# Nanobody mutants against a winged helix-turn-helix protein

The target was a winged helix-turn-helix domain-containing protein from unclassified Polynucleobacter.

Target sequence, possibly a single domain: MMQYLSVFEALGNQTRLNAFNFIYRSGQNGARPKDIIEQYGLDSGTLDFHLKKLMAVNLITLRKGGTKGRYFPNQDLPKGLNQLFAEELLPH

Starting nanobody, numbered sequentially: EVQLVESGGGLVQAGESLRLSCAASGSTLSAFIAGWYRQPPGKQREGVAAIFPGGYTEYAESVKGRFAISKANAKNTVYLQMNSLRPEDTAVYYCKVLNPNGDYWGQGTQVTVSS

Here is the predicted structure of the unmutated complex.
Amino acid sequence: MMQYLSVFEALGNQTRLNAFNFIYRSGQNGARPKDIIEQYGLDSGTLDFHLKKLMAVNLITLRKGGTKGRYFPNQDLPKGLNQLFAEELLPH
Amino acid sequence: EVQLVESGGGLVQAGESLRLSCAASGSTLSAFIAGWYRQPPGKQREGVAAIFPGGYTEYAESVKGRFAISKANAKNTVYLQMNSLRPEDTAVYYCKVLNPNGDYWGQGTQVTVSS
Repeated sequence: MMQYLSVFEALGNQTRLNAFNFIYRSGQNGARPKDIIEQYGLDSGTLDFHLKKLMAVNLITLRKGGTKGRYFPNQDLPKGLNQLFAEELLPH
Repeated sequence: EVQLVESGGGLVQAGESLRLSCAASGSTLSAFIAGWYRQPPGKQREGVAAIFPGGYTEYAESVKGRFAISKANAKNTVYLQMNSLRPEDTAVYYCKVLNPNGDYWGQGTQVTVSS
């Protein structure tokens, strides 16, 4: 019942917003933590903290293949959210 | 750049209503998540209501049935209608909007509800 407010809170941090954007744009290929770290100059502990918060509100999922996993956008994102992120790079 | 200007706060008595407004400039609110937070005296800021693209809304449990968030895209403004106000609703109310580039906050408007 607090899903929209929890998502609003979770994305209200620049690091988490950047990480979610990266993962969203990676789509079905998924995003490695290494690539997010390199893109934004983060340390692994900081990124891990933020990724856990995104998982806690069901925005991303972790799928492991071998020793490291990849993060994917949740297939069942809150309604309205795709409208926001799908248009981010191609303004009308 | 996105700028938010809140208005509509003030002093009212318990049971009365207020309508807060948050006028945005520099971008179109239809492309944003928008919402209201409040900070009661001596307490941490808490989420009150949010509206997502497409008109989907959610409210904190403490305000459900009394508060209504809406937006008027033609006026690029987000509203919070606050009915049946209680002293515990006393707080500074902040408008916040969020897009993929960041989140943006208003300056806050004081709402004081006397018993």

All structures and binding effects here are computed estimates that only experiments could confirm.

## p.Ala31Gly/p.Phe32Tyr/p.Ala50Ser/p.Gly54Ser

Together, these CDR1 and CDR2 swaps were predicted to be deleterious, and the starting design was kept. Binder positions 31 and 32 still only grazed target Leu84, while Ser50 put a hydroxyl against target Phe8, possibly a poor match for that nonpolar ring. Ser54 lay near target Lys79 and Gly80, with which binder Tyr56 lost contact. No single swap could be blamed.

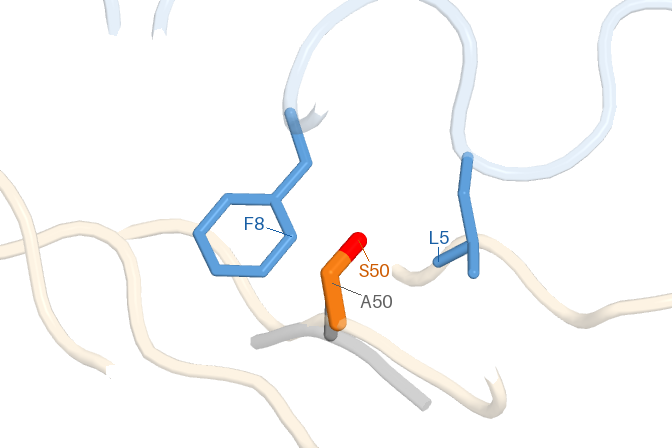
The p.Ala50Ser swap near target Leu5 and Phe8, with the old side chain gray, the new one orange and target residues blue. Each close-up shows one of several predicted models, with close polar atoms joined by dashes; the discussion ignores those that don't recur across predictions.

## p.Glu58Ser/p.Leu98Phe

This CDR2 and CDR3 mutant was predicted to be neutral and was not adopted. Binder Glu58 had hydrogen-bonded to the target backbone from Met2 to Leu5, whereas the shorter serine reached only Tyr4 and Leu5. Binder Phe98 kept leucine's contacts with target Phe8 and Leu11 and added Gly12. The changes may have offset each other, or each mattered little.

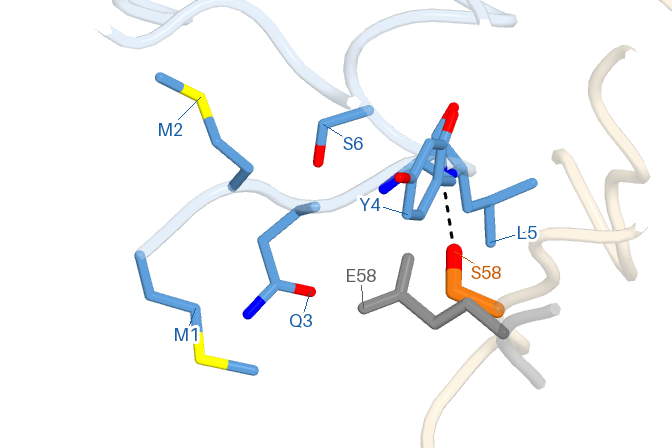
The p.Glu58Ser swap beside target Met1 to Ser6.

## p.Phe52Tyr

Adding a hydroxyl to this CDR2 ring had a negative predicted effect, so phenylalanine stayed. Binder Phe52 had rested on target Tyr4 and Val7, but tyrosine met Leu81 instead, and binder Glu58 lost its hydrogen bonds to target Tyr4 and Leu5. This largely nonpolar site probably accommodated the hydroxyl poorly.

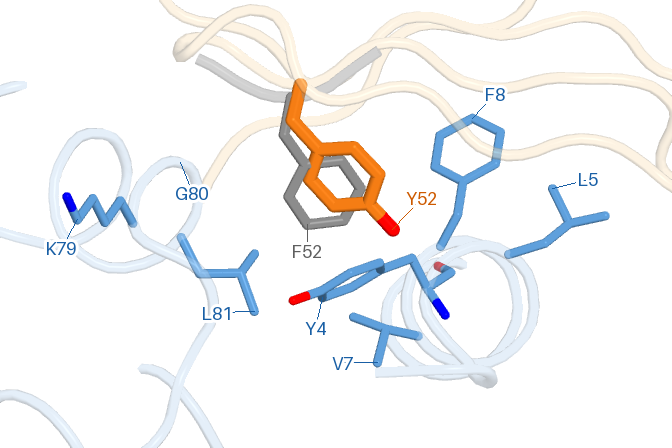
The p.Phe52Tyr swap among target Tyr4, Val7, Phe8 and Leu81.

## p.Gly35Tyr/p.Gly54Pro/p.Asn99Leu/p.Pro100Ile

With swaps in all three CDRs, this mutant was expected to be a much weaker binder and was discarded. It could not be placed reliably on the target, so its contacts were unknown. Binder Pro100 had covered target Leu84 and Phe85, and Gly35 had lain close to target Phe8, where a tyrosine may not have fitted.

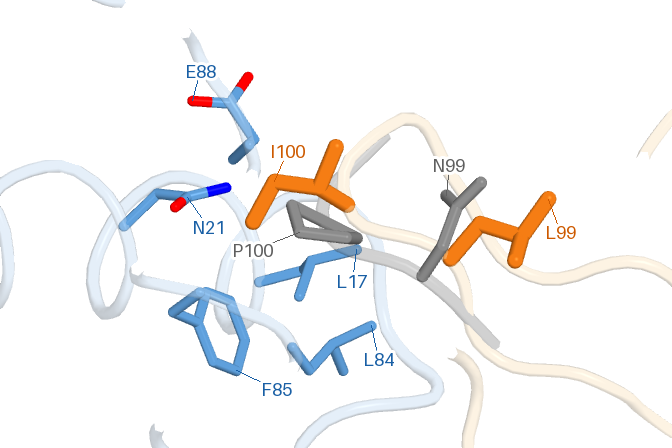
The p.Pro100Ile/p.Asn99Leu swaps, overlaid on the earlier design's pose, near target Leu17, Asn21, Leu84 and Phe85.

## p.Ala31Asn/p.Asn99Ser

The predicted effect of this CDR1 and CDR3 pair was positive, making it the best design so far. Both positions remained peripheral: binder Asn31 brushed target Gln83 as well as Leu84, and Ser99, like the asparagine before it, grazed target Leu17 and Leu84. Binder Phe52 gained contact with target Leu81, but these small changes did not clearly explain the improvement.

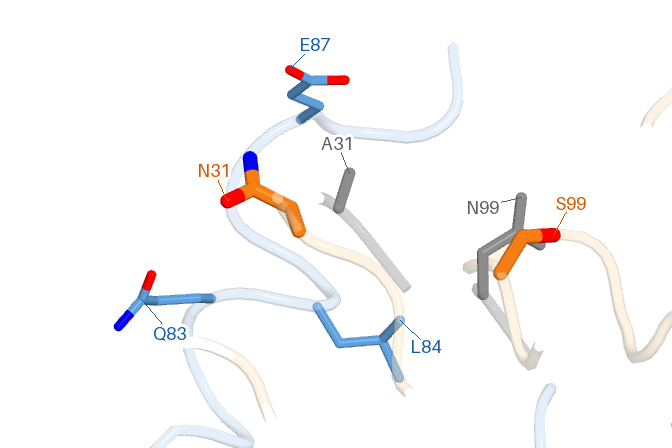
The p.Ala31Asn/p.Asn99Ser swaps near target Gln83, Leu84 and Glu87.

## p.Asn31Tyr/p.Tyr56Met

These CDR1 and CDR2 swaps were predicted to be strongly deleterious and were dropped. Binder Tyr31 reached target Leu89 rather than Gln83 and Leu84, while Met56 kept target Tyr4 and Lys79 but lost Gly80. Extra bulk at position 31 or a flexible chain at 56 could have contributed, though the contacts did not account for so large an effect.

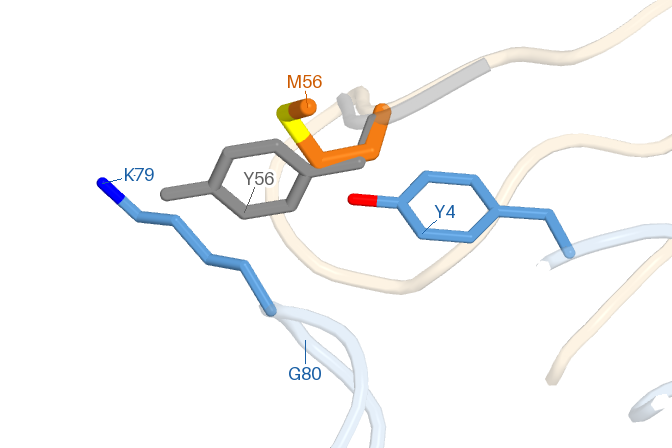
The p.Tyr56Met swap beside target Tyr4, Lys79 and Gly80.

## p.Glu58Asp

Shortening this CDR2 acid was predicted to be beneficial, and the mutant became the best design so far. Binder Asp58 gave up contact with target Gln3 but kept the hydrogen bonds to the backbone of Tyr4 and Leu5. Binder Ala50 now touched target Leu5, and the hydrogen bond to target Glu9 passed from framework Tyr37 to the Gly47 backbone. Carboxylates suit the exposed amides at the start of a helix, and the shorter one may have let the nanobody sit closer.

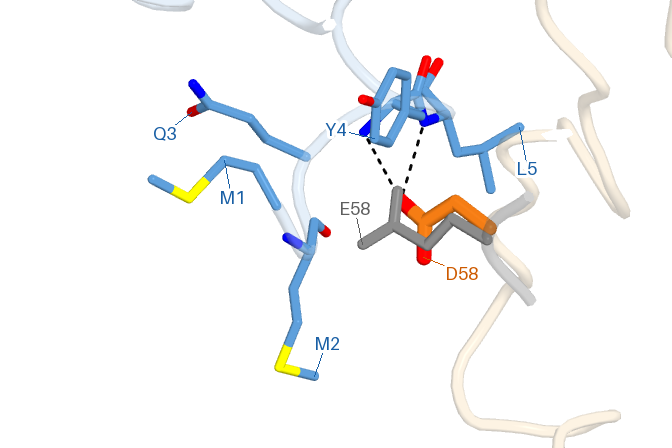
The p.Glu58Asp swap beside target Met1 to Leu5.

## p.Asn101Thr

This CDR3 swap had essentially no predicted effect and was not retained. Binder position 101 bonded to target Gln14 through its backbone, which probably explained why either side chain served. Binder Pro100 regained a backbone hydrogen bond to target Asn21, while Phe52 lost target Leu81.

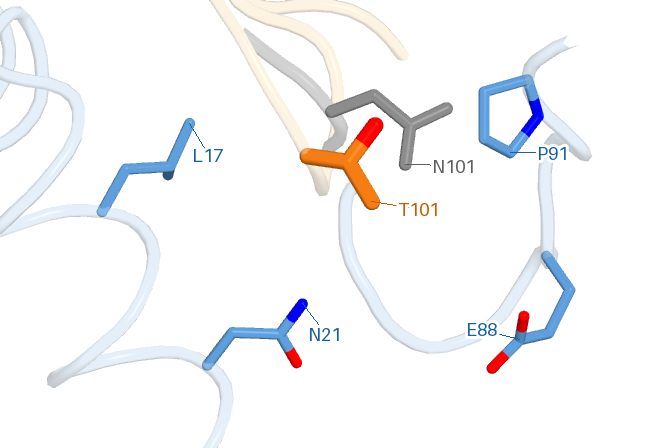
The p.Asn101Thr swap with target Leu17, Asn21, Glu88 and Pro91.

## p.Gly54Asp

With an acid at this CDR2 position, the nanobody was expected to be a weaker binder, so glycine was kept. Binder Gly54 had only skimmed target Gln83. Aspartate pressed against target Gly80, while binder Tyr56 lost target Lys79 and Phe52 traded target Leu81 for Pro78. The added side chain may have disturbed the fit against this target loop.

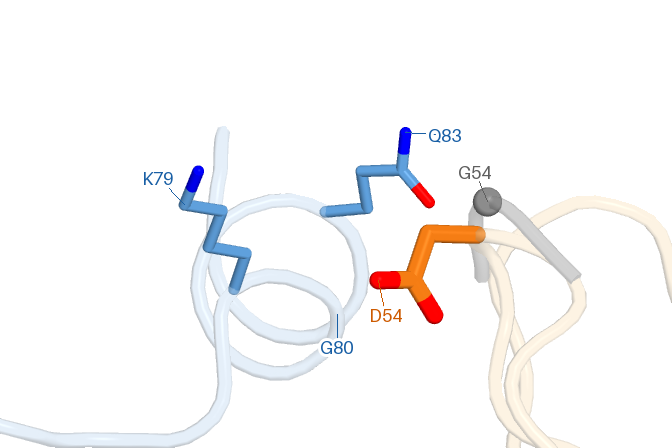
The p.Gly54Asp swap near target Lys79, Gly80 and Gln83.

## p.Gly54Asp/p.Asn101Thr

Combining these swaps gave a negative predicted effect, leaving the best design so far unchanged. Binder Asp54 now hydrogen-bonded to the backbone of target Gly80, but Tyr56 again lost target Lys79, and Lys96 lost target Gly12. Since Thr101 alone had been neutral, aspartate was the likelier cause, despite its new bond.

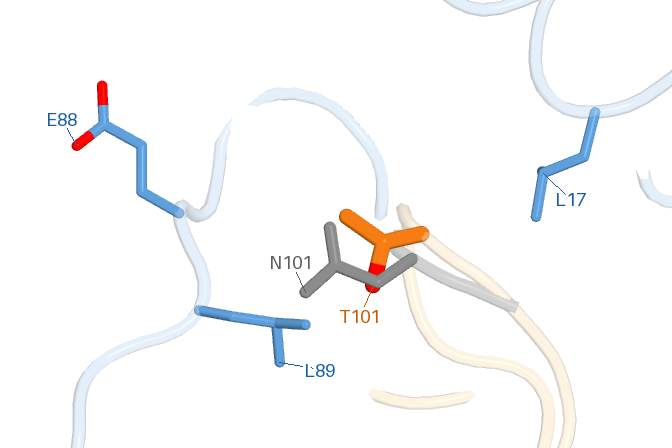
The p.Asn101Thr swap with target Leu17, Glu88 and Leu89.

## p.Ala34Trp/p.Pro53Asn/p.Gly54Ser/p.Lys96Leu

The predicted effect of these swaps across the CDRs was strongly negative, and none was kept. No dependable binding pose emerged. Binder Pro53 had lain against target Gly80 and Gln83, and Lys96 had contacted target Phe8 and bonded to the Gly12 backbone, which a leucine side chain cannot do. Tryptophan also added considerable bulk at position 34, so several causes were plausible.

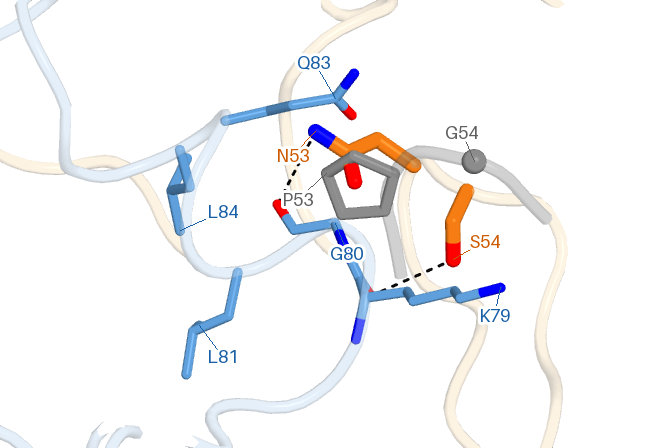
The p.Pro53Asn/p.Gly54Ser swaps near target Lys79, Gly80, Gln83 and Leu84.

## p.Tyr56Ile/p.Asp58Ser

This CDR2 pair was predicted to be deleterious and was set aside. Binder Ile56 preserved tyrosine's contacts with target Tyr4 and Lys79. Ser58 kept the hydrogen bond to the backbone of target Leu5 but lost that to Tyr4. A hydroxyl may have capped the helix less well than aspartate, although neither swap was tested alone.

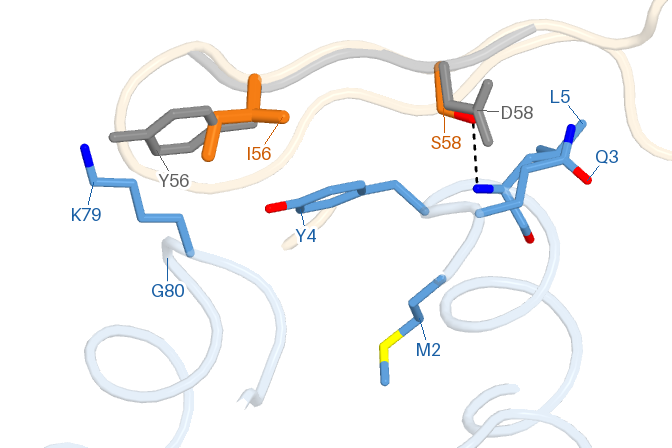
The p.Tyr56Ile/p.Asp58Ser swaps near target Tyr4, Leu5 and Lys79.

## p.Phe32Tyr/p.Asn101Thr/p.Gly102Ser/p.Asp103Gly

This CDR1 and CDR3 mutant was expected to be a stronger binder and became the best design so far. Binder Tyr32 still grazed target Leu84, Thr101 kept its backbone bond to target Gln14, and Ser102 and Gly103 only skirted target Gln14 and Leu17. Binder Pro100 regained its bond to target Asn21, but that had also happened with the neutral Thr101 swap alone. The contacts therefore left the gain unexplained, and no single swap could be credited.

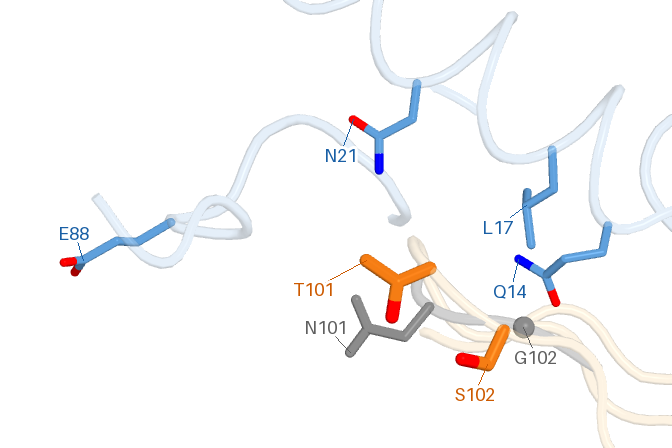
The p.Asn101Thr/p.Gly102Ser swaps near target Gln14, Leu17 and Asn21.

## p.Ser99Val/p.Pro100Leu

These CDR3 swaps had a negative predicted effect and were not carried forward. Binder Val99 remained marginal, near target Leu17 and Leu84. Leu100 touched target Asn21 and Phe85 but lacked proline's contact with Leu84 and its backbone bond to Asn21. Proline's rigid ring may have held the loop in a more suitable shape.

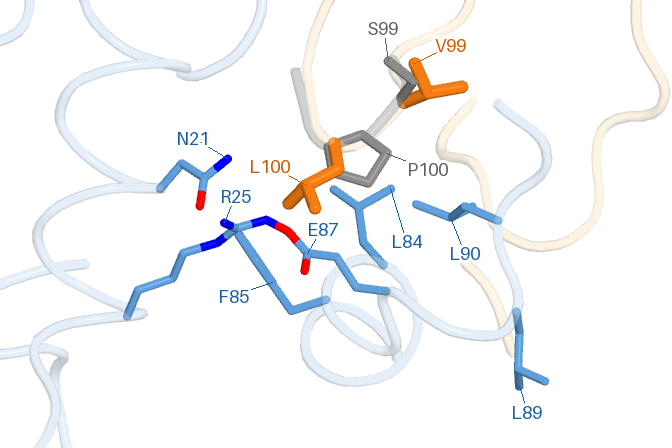
The p.Ser99Val/p.Pro100Leu swaps near target Asn21, Leu84 and Phe85.

## p.Tyr56Val

Trimming this CDR2 side chain was predicted to be neutral, and tyrosine remained. Binder Val56 kept target Tyr4 but lost Lys79, and Pro100 lost its bond to target Asn21. This suggested that neither lost contact was essential on its own.

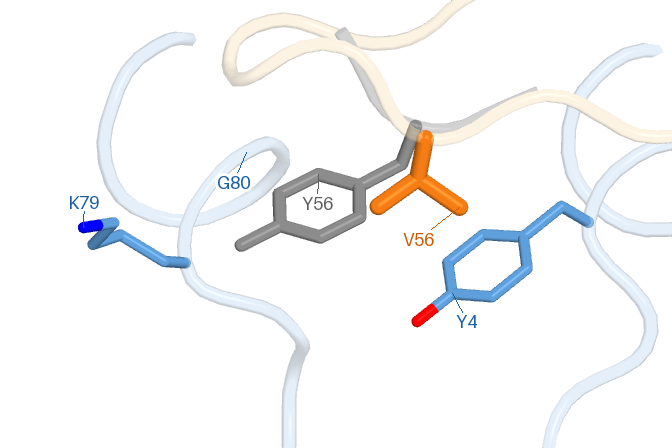
The p.Tyr56Val swap beside target Tyr4, Lys79 and Gly80.

## p.Gly35Val

With valine at this CDR1 position, the mutant was expected to be a far weaker binder and was rejected. Binder Val35 pressed on target Phe8, which glycine had only approached. Meanwhile, binder Gly47 lost its bond to target Glu9, Ala50 lost target Leu5, and Phe52 lost target Val7. Valine probably occupied space that the Phe8 ring needed, shifting the helix.

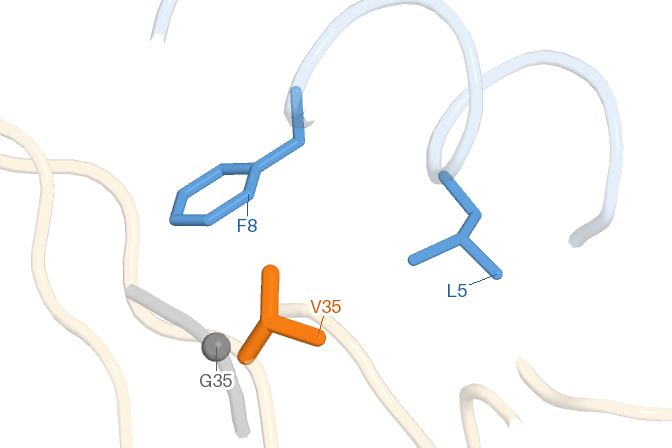
The p.Gly35Val swap beside target Leu5 and Phe8.

## Resulting design and target preferences

The best design overall carried p.Ala31Asn/p.Phe32Tyr/p.Glu58Asp/p.Asn99Ser/p.Asn101Thr/p.Gly102Ser/p.Asp103Gly. It had a confidently modelled interface and was expected to be a much stronger binder than the starting nanobody.

Final sequence: EVQLVESGGGLVQAGESLRLSCAASGSTLSNYIAGWYRQPPGKQREGVAAIFPGGYTDYAESVKGRFAISKANAKNTVYLQMNSLRPEDTAVYYCKVLSPTSGYWGQGTQVTVSS

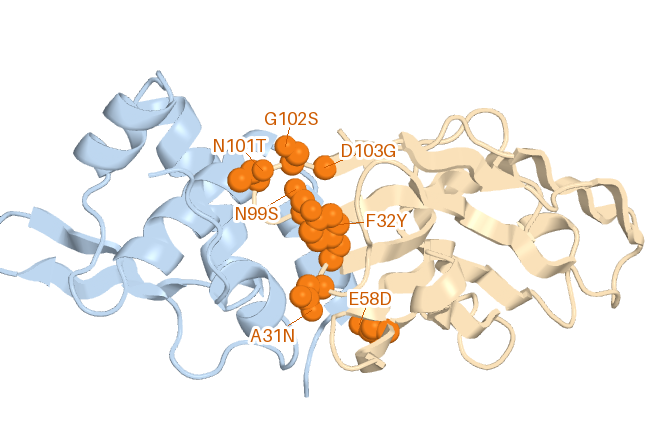
The final complex, with the target pale blue, the binder pale orange and side chains that differ from the start as orange spheres.

The predictions favored a largely nonpolar cradle for target Phe8, formed by binder Ile33, Tyr37, Ala50, Phe52, Leu98 and the chain of Lys96, with Gly35 leaving room. They also favored a short acid at binder position 58 for the backbone of target Tyr4 and Leu5. The best design retained binder Pro53 against target Gly80 and Gln83, and Pro100 against target Leu84 and Phe85. Binder position 56 accepted tyrosine or valine against target Tyr4, and position 101 accepted asparagine or threonine while bonding to target Gln14 through its backbone.

The predictions argued against a hydroxyl on binder Phe52 and against replacing Gly35 or Gly54. At those glycines, even swaps that added contacts lowered predicted binding.